# Side-chain choices in a minibinder for a PadR-family regulator

The target is a PadR-family transcription regulator from Bacillota, possibly a single domain of the full protein.

Target sequence: MYDKTQLMRGSLEGCILKIIEKQTTYGYEILMGMKDVGWMDVSEGTLYPILLRLEKQHYIKAEKKASPLGPKRKYYQITEAGKVYLDEFYEHWQKLEQVMQSLFDDKKAM

Starting minibinder, 69 residues: PSEAERIAILKWYLEVLKQIEKEYLEDYADIKRDKKDASPEKKNKALEANYVETKDQRESVTENYLSQL

Structure prediction before any mutation:
Amino acid sequence: MYDKTQLMRGSLEGCILKIIEKQTTYGYEILMGMKDVGWMDVSEGTLYPILLRLEKQHYIKAEKKASPLGPKRKYYQITEAGKVYLDEFYEHWQKLEQVMQSLFDDKKAM
Amino acid sequence: PSEAERIAILKWYLEVLKQIEKEYLEDYADIKRDKKDASPEKKNKALEANYVETKDQRESVTENYLSQL
């Protein structure tokens, strides 16, 4: 059986960053956002190291905010550097899409 | 993976665990400071939640580490 996680691994960081660009958000909400677009099984243990790397590289910033339902939550917001990085990711994804369409021309939609 | 790749994966894992511990300690201190006037019950609930959430996070990162071996 083909492992969808291995196929998607190269794009995971960009997908997470895009979710954060759409709105300031927190870890649980990011996991649900991935599920909503069809990425079935991103764990906290996969997500957390990615968020650490993005923060260390200054592509996102974090702020603890009060939560009416419990302890403070760490909210993430994309930075201007993060937006540039995300644009570069998408440009390369588009190039990959063109390569795949050329190779899989027998799979074109009618 | 090669022996060199396993060493790199272990180093990454230890750094992530170190960061999780740092955040646990920071959150613990924040709770003690920010909830100083709260009832003992509310303060203890927040401290317990911090402990349980950190434990679950550690376990999830450990599963990720093991999956790479």

The site on the target has a helical part, including Glu44, Gly45, Tyr48, Pro49 and Leu52, and a strand-and-loop part, including Lys64 and the stretch from Leu69 to Lys74. The binder faces it with two helices.

All structures and binding effects described here come from prediction, not from measurement. Each step makes one mutation in the working design, meaning the best binder so far.

## 1. Alanine in place of Asn64

Problem: What follows from alanine in place of Asn64, in the binder's second helix?

Solution: Predicted affinity decreases sharply. Asn64 rests against target Gly45 and hydrogen-bonds to its backbone, whereas the alanine variant cannot be placed reliably on the target. A methyl group cannot form that bond, so the mutation probably removes an anchor. The starting sequence remains the working design.

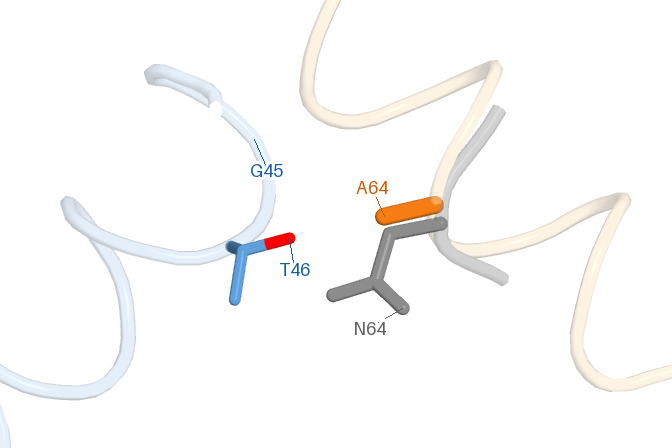
Alanine in place of binder Asn64 near target Gly45 and Thr46, with the old side chain gray, the new one orange and target residues blue. In every panel, a dashed line is a polar contact in that particular model; a bond that most other predictions lack is treated as absent in the text.

## 2. Asparagine in place of Asp27

Problem: How does the binder fare with asparagine in place of Asp27, in its first helix?

Solution: It comes out ahead in the prediction. Aspartate forms a salt bridge with target Lys64; asparagine hydrogen-bonds to that lysine and also touches target Pro71. The neutral amide may suit a spot between a charge and a nonpolar ring, and the gain comes even though binder Arg33 now lies near the like-charged target Lys72. Asn27 is carried forward.

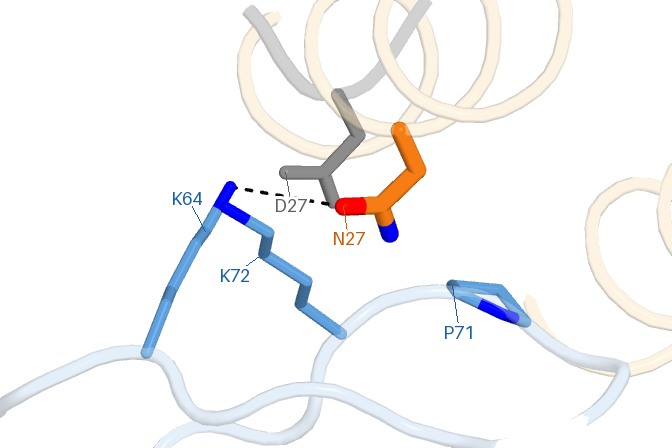
Asparagine in place of binder Asp27, with target Lys64, Pro71 and Lys72.

## 3. Valine in place of Gln19

Problem: What is the effect of valine in place of Gln19, in the first helix?

Solution: The mutation is strongly disfavored by the calculation. Gln19 lies against target Leu52, but with valine no dependable binding arrangement emerges. Valine is shorter and branches next to the backbone, so it may both reach Leu52 poorly and suit the helix less well. Gln19 stays.

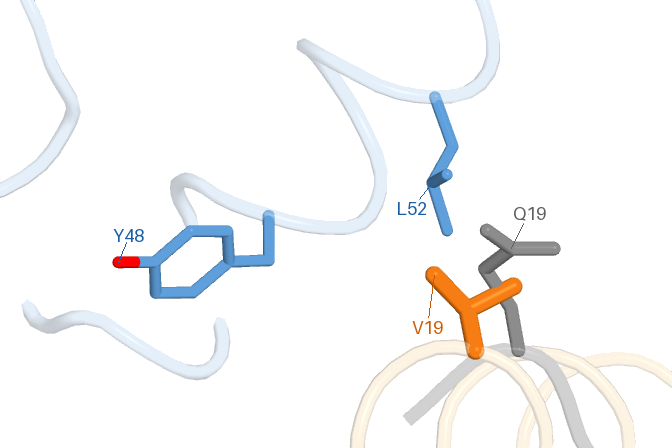
Valine in place of binder Gln19, with target Tyr48 and Leu52.

## 4. Valine in place of Ala49

Problem: What happens with valine in place of Ala49, in the binder's second helix?

Solution: This is predicted to improve binding. Alanine has no consistent contact with the target, while valine meets Gly70 and Pro71 in the target's loop. The added nonpolar surface plausibly outweighs a contact lost elsewhere, between binder Val16 and target Leu52. Val49 joins Asn27 in the working design.

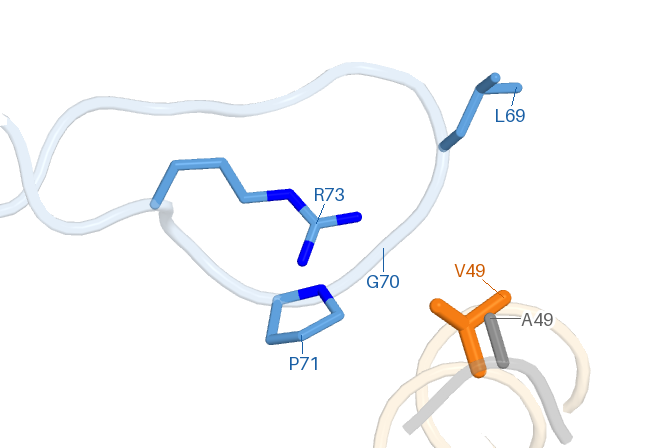
Valine in place of binder Ala49, with target Leu69, Gly70, Pro71 and Arg73.

## 5. Phenylalanine in place of Glu23

Problem: How does phenylalanine in place of Glu23, in the first helix, affect the design?

Solution: The variant is far less likely to bind, by the model. Glu23 lies against target Tyr48, hydrogen-bonds to it and forms a salt bridge with target Lys74. Phenylalanine can supply neither polar interaction, which may explain why the binder's placement becomes uncertain. Glu23 is retained.

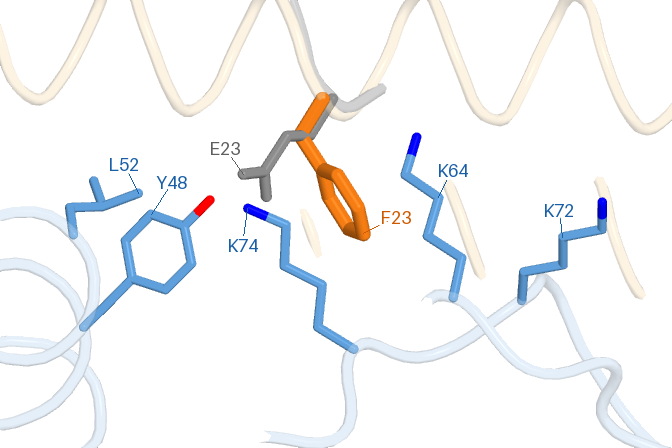
Phenylalanine in place of binder Glu23, with target Tyr48, Leu52, Lys64, Lys72 and Lys74.

## 6. Leucine in place of Ile31

Problem: What does leucine in place of Ile31 do in the first helix?

Solution: Predicted affinity is about the same. Both isomers touch target Pro71, suggesting that this nonpolar contact accepts either branching pattern. A salt bridge between binder Asp34 and target Lys72 disappears with no evident net cost. The working design keeps Ile31.

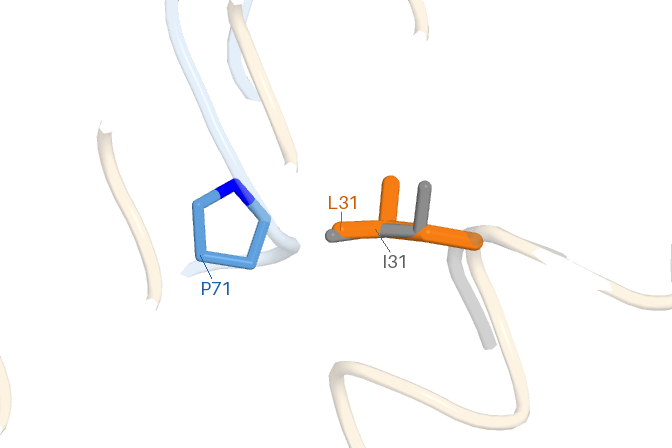
Leucine in place of binder Ile31, with target Pro71.

## 7. Methionine in place of Glu53

Problem: What follows from methionine in place of Glu53, in the binder's second helix?

Solution: The variant comes out far behind in the prediction. In the working design, Glu53 forms a salt bridge with target Arg73; methionine instead settles against target Pro71. A further nonpolar contact with the proline is apparently a poor exchange for the charge pair. Glu53 stays.

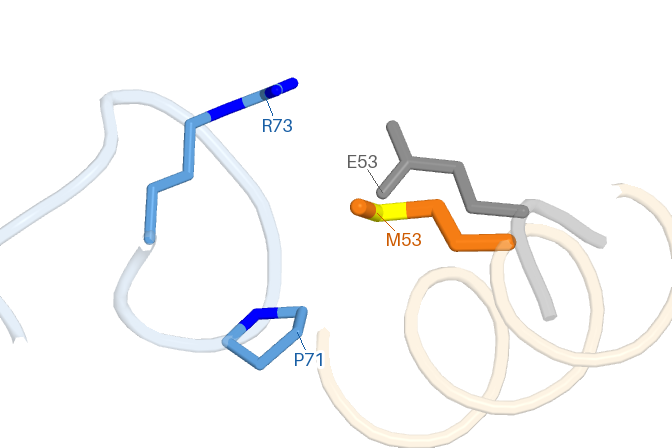
Methionine in place of binder Glu53, with target Pro71 and Arg73.

## 8. Phenylalanine in place of Val49

Problem: How does the binder fare with phenylalanine in place of Val49, in its second helix?

Solution: The mutation is predicted to impair binding severely. Valine fits against target Gly70 and Pro71, but phenylalanine yields no trustworthy complex. Together with step 4, this suggests a size window: alanine is too small to reach the loop, and an aromatic ring too bulky to fit. Val49 is kept.

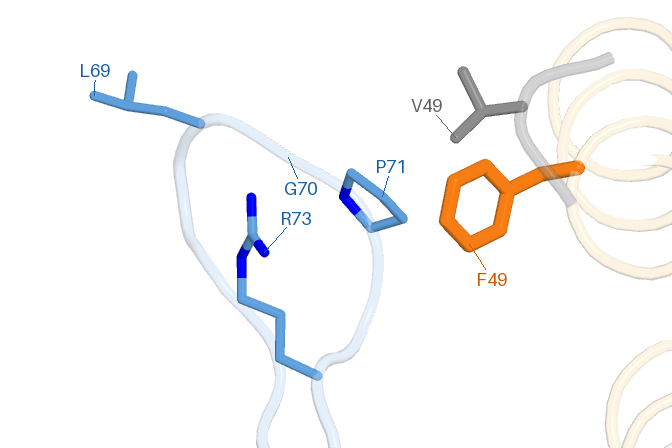
Phenylalanine in place of binder Val49, with target Leu69, Gly70, Pro71 and Arg73.

## 9. Aspartate in place of Glu26

Problem: What is the effect of aspartate in place of Glu26, in the first helix?

Solution: The two designs come out roughly level in the prediction. Glu26 forms a salt bridge with target Lys64, which the shorter aspartate only grazes. The bridge may matter little because the negative charge remains nearby and binder Asn27 also engages that lysine. Glu26 remains.

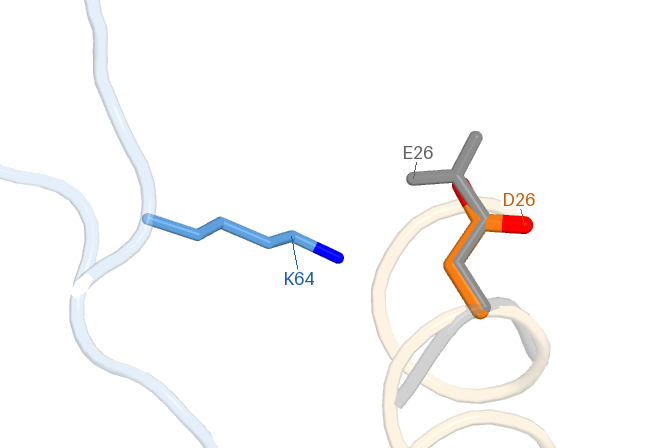
Aspartate in place of binder Glu26, with target Lys64.

## 10. Leucine in place of Gln57

Problem: What happens with leucine in place of Gln57, in the second helix?

Solution: Predicted affinity increases. Leucine touches the same target residues as glutamine, Glu44 and Tyr48, but its nonpolar side chain probably suits the tyrosine ring better. Binder Trp12 also gains contacts with target Leu52, Arg53 and Lys56, so some benefit may arise away from the mutation. Leu57 enters the working design.

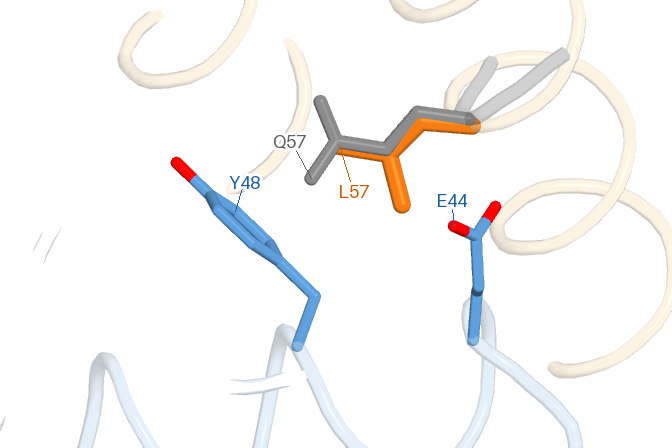
Leucine in place of binder Gln57, with target Glu44 and Tyr48.

## 11. Arginine in place of Ser60

Problem: How does arginine in place of Ser60, in the second helix, affect the design?

Solution: The calculation shows no clear preference. Serine hydrogen-bonds to the backbone of target Gly45, a residue that arginine merely brushes. Elsewhere, binder Val16 regains contact with target Leu52, while binder Trp12 loses target Pro49. The serine bond seems dispensable, or else these shifts offset its loss. Ser60 stays.

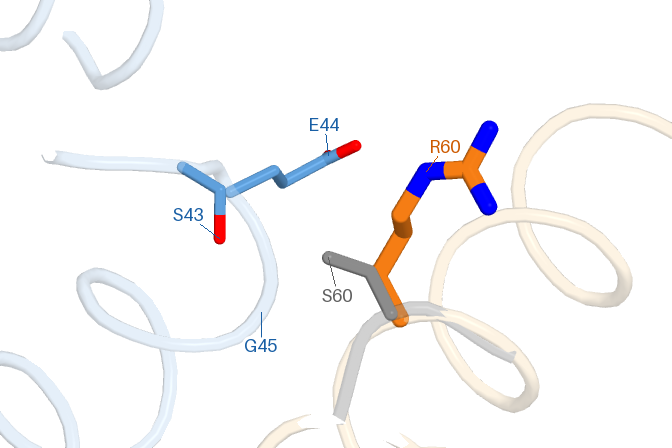
Arginine in place of binder Ser60, with target Ser43, Glu44 and Gly45.

## 12. Lysine in place of Val16

Problem: What does lysine in place of Val16 do in the first helix?

Solution: It makes the design much less likely to bind, by the model. Val16 nestles against target Tyr48 and Pro49, and the lysine variant has no well-defined position on the target. Burying a long, charged side chain against those rings is probably costly. Val16 is retained.

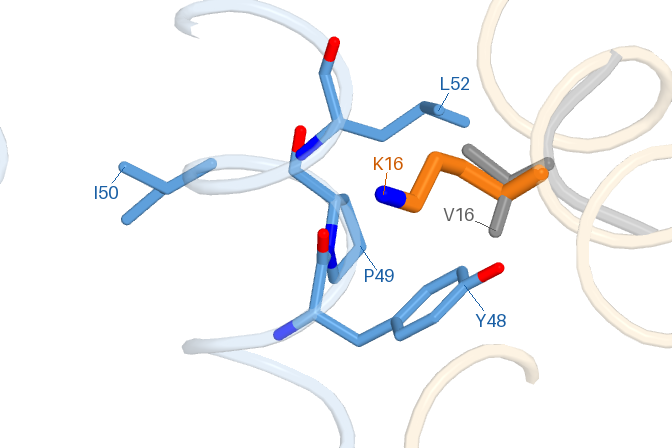
Lysine in place of binder Val16, with the variant superimposed on the earlier design's pose beside target Tyr48, Pro49, Ile50 and Leu52.

## 13. Lysine in place of Glu23

Problem: What follows from lysine in place of Glu23, in the first helix?

Solution: Predicted affinity decreases steeply. Glutamate's links to target Tyr48 and Lys74 vanish, and lysine finds no lasting partner. Binder Trp12 also loses target Lys56, and binder Asn27 and Asn64 lose hydrogen bonds to target Lys64 and Thr46, respectively. Repulsion from Lys74 may contribute, but neutral phenylalanine also fares badly, pointing to the missing carboxylate as the shared cause. Glu23 stays.

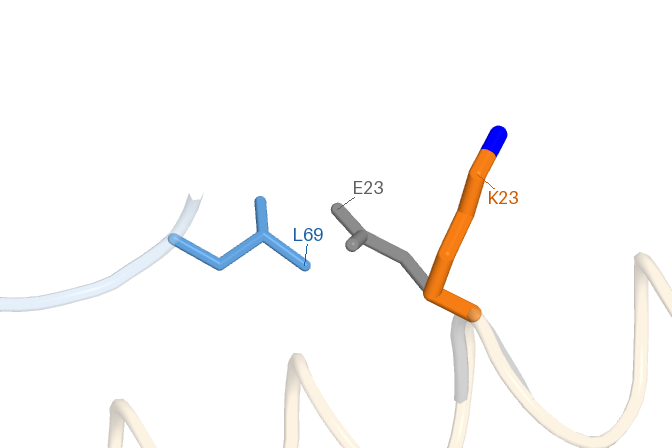
Lysine in place of binder Glu23, with the old binder superimposed on the new pose and target Leu69 drawn.

## 14. Tryptophan in place of Gln19

Problem: How does the binder fare with tryptophan in place of Gln19, in its first helix?

Solution: It comes out behind in the prediction. Tryptophan keeps the contact with target Leu52 and adds target Tyr48. However, binder Val16 and Ile20 lose touch with that tyrosine, and binder Glu23 loses its hydrogen bond to it. The large ring appears to gain its contact at its neighbors' expense. Gln19 is kept.

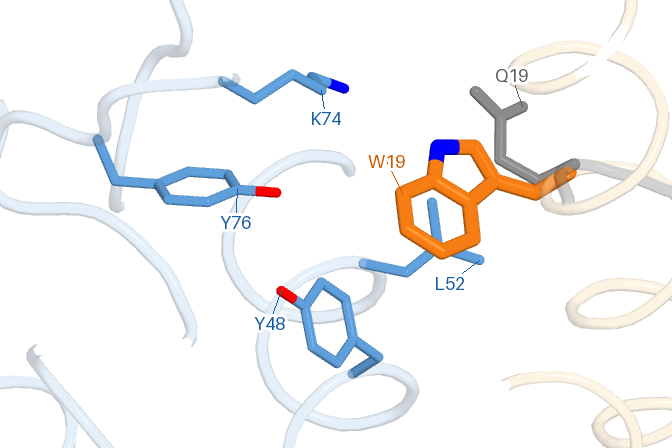
Tryptophan in place of binder Gln19, with target Tyr48, Leu52, Lys74 and Tyr76.

## 15. Asparagine in place of Val61

Problem: What is the effect of asparagine in place of Val61, in the second helix?

Solution: The mutation is heavily disfavored by the calculation. Val61 sits against target Gly45 and Pro49, whereas asparagine leaves the modelled complex uncertain. An amide here probably has to shed water without finding hydrogen bonds in return. Val61 remains.

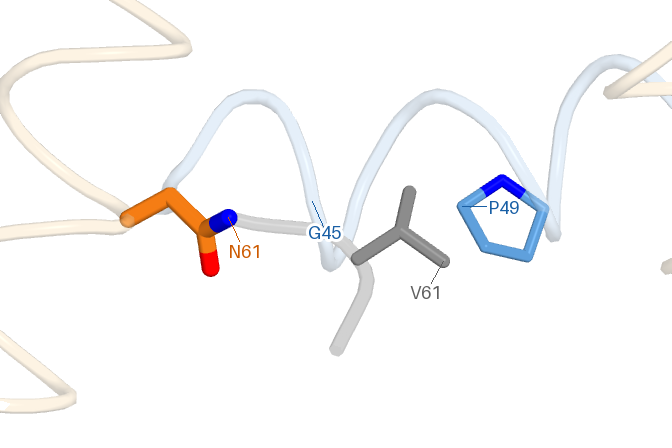
Asparagine in place of binder Val61, with the variant superimposed on the earlier design's pose beside target Gly45 and Pro49.

## 16. Leucine in place of Ile20

Problem: What happens with leucine in place of Ile20, in the first helix?

Solution: Predicted binding is essentially unchanged. Either side chain lies against target Tyr48. Binder Val61 gains a contact with that tyrosine, while binder Glu53 loses its salt bridge to target Arg73. These changes may offset each other, though the contacts do not fully explain why losing that bridge is tolerated here and not in step 7. Ile20 stays.

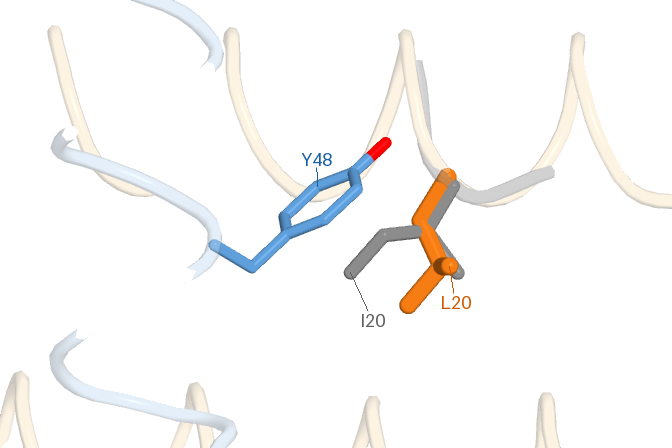
Leucine in place of binder Ile20, with target Tyr48.

## What this target wants from a binder

The best design carries Asn27, Val49 and Leu57, and it comes out far ahead of the start in the prediction, with a confidently modelled interface.

Final sequence: PSEAERIAILKWYLEVLKQIEKEYLENYADIKRDKKDASPEKKNKALEVNYVETKDLRESVTENYLSQL

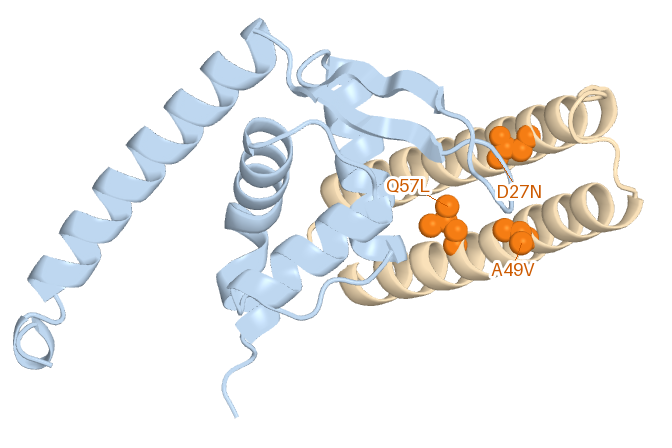
The whole final complex, with the target pale blue, the binder pale orange and the side chains that differ from the start as orange spheres.

Along the target's helical surface, the predictions favor nonpolar cover for Gly45, Tyr48 and Pro49: valine at binder positions 16 and 61, leucine at 57, and isoleucine or leucine at 20. Binder Trp12 extends this cover, though no step tests it directly. Beside target Leu52, glutamine at position 19 is preferred to both valine and tryptophan.

The predictions also favor specific polar partners: binder Glu23 for target Tyr48 and Lys74, binder Asn64 for target Thr46 and the Gly45 backbone, and binder Glu53 near target Arg73. Around target Pro71, they favor neutral asparagine at binder position 27 and a modest nonpolar side chain, valine, at 49. Positions 26, 31 and 60 each tolerate the one alternative tried.

The changes to avoid, by the model, are lysine or asparagine at the nonpolar positions 16 and 61, respectively, removal of the acid at 23 or 53 or the amide at 64, and bulky aromatic rings at 19 or 49.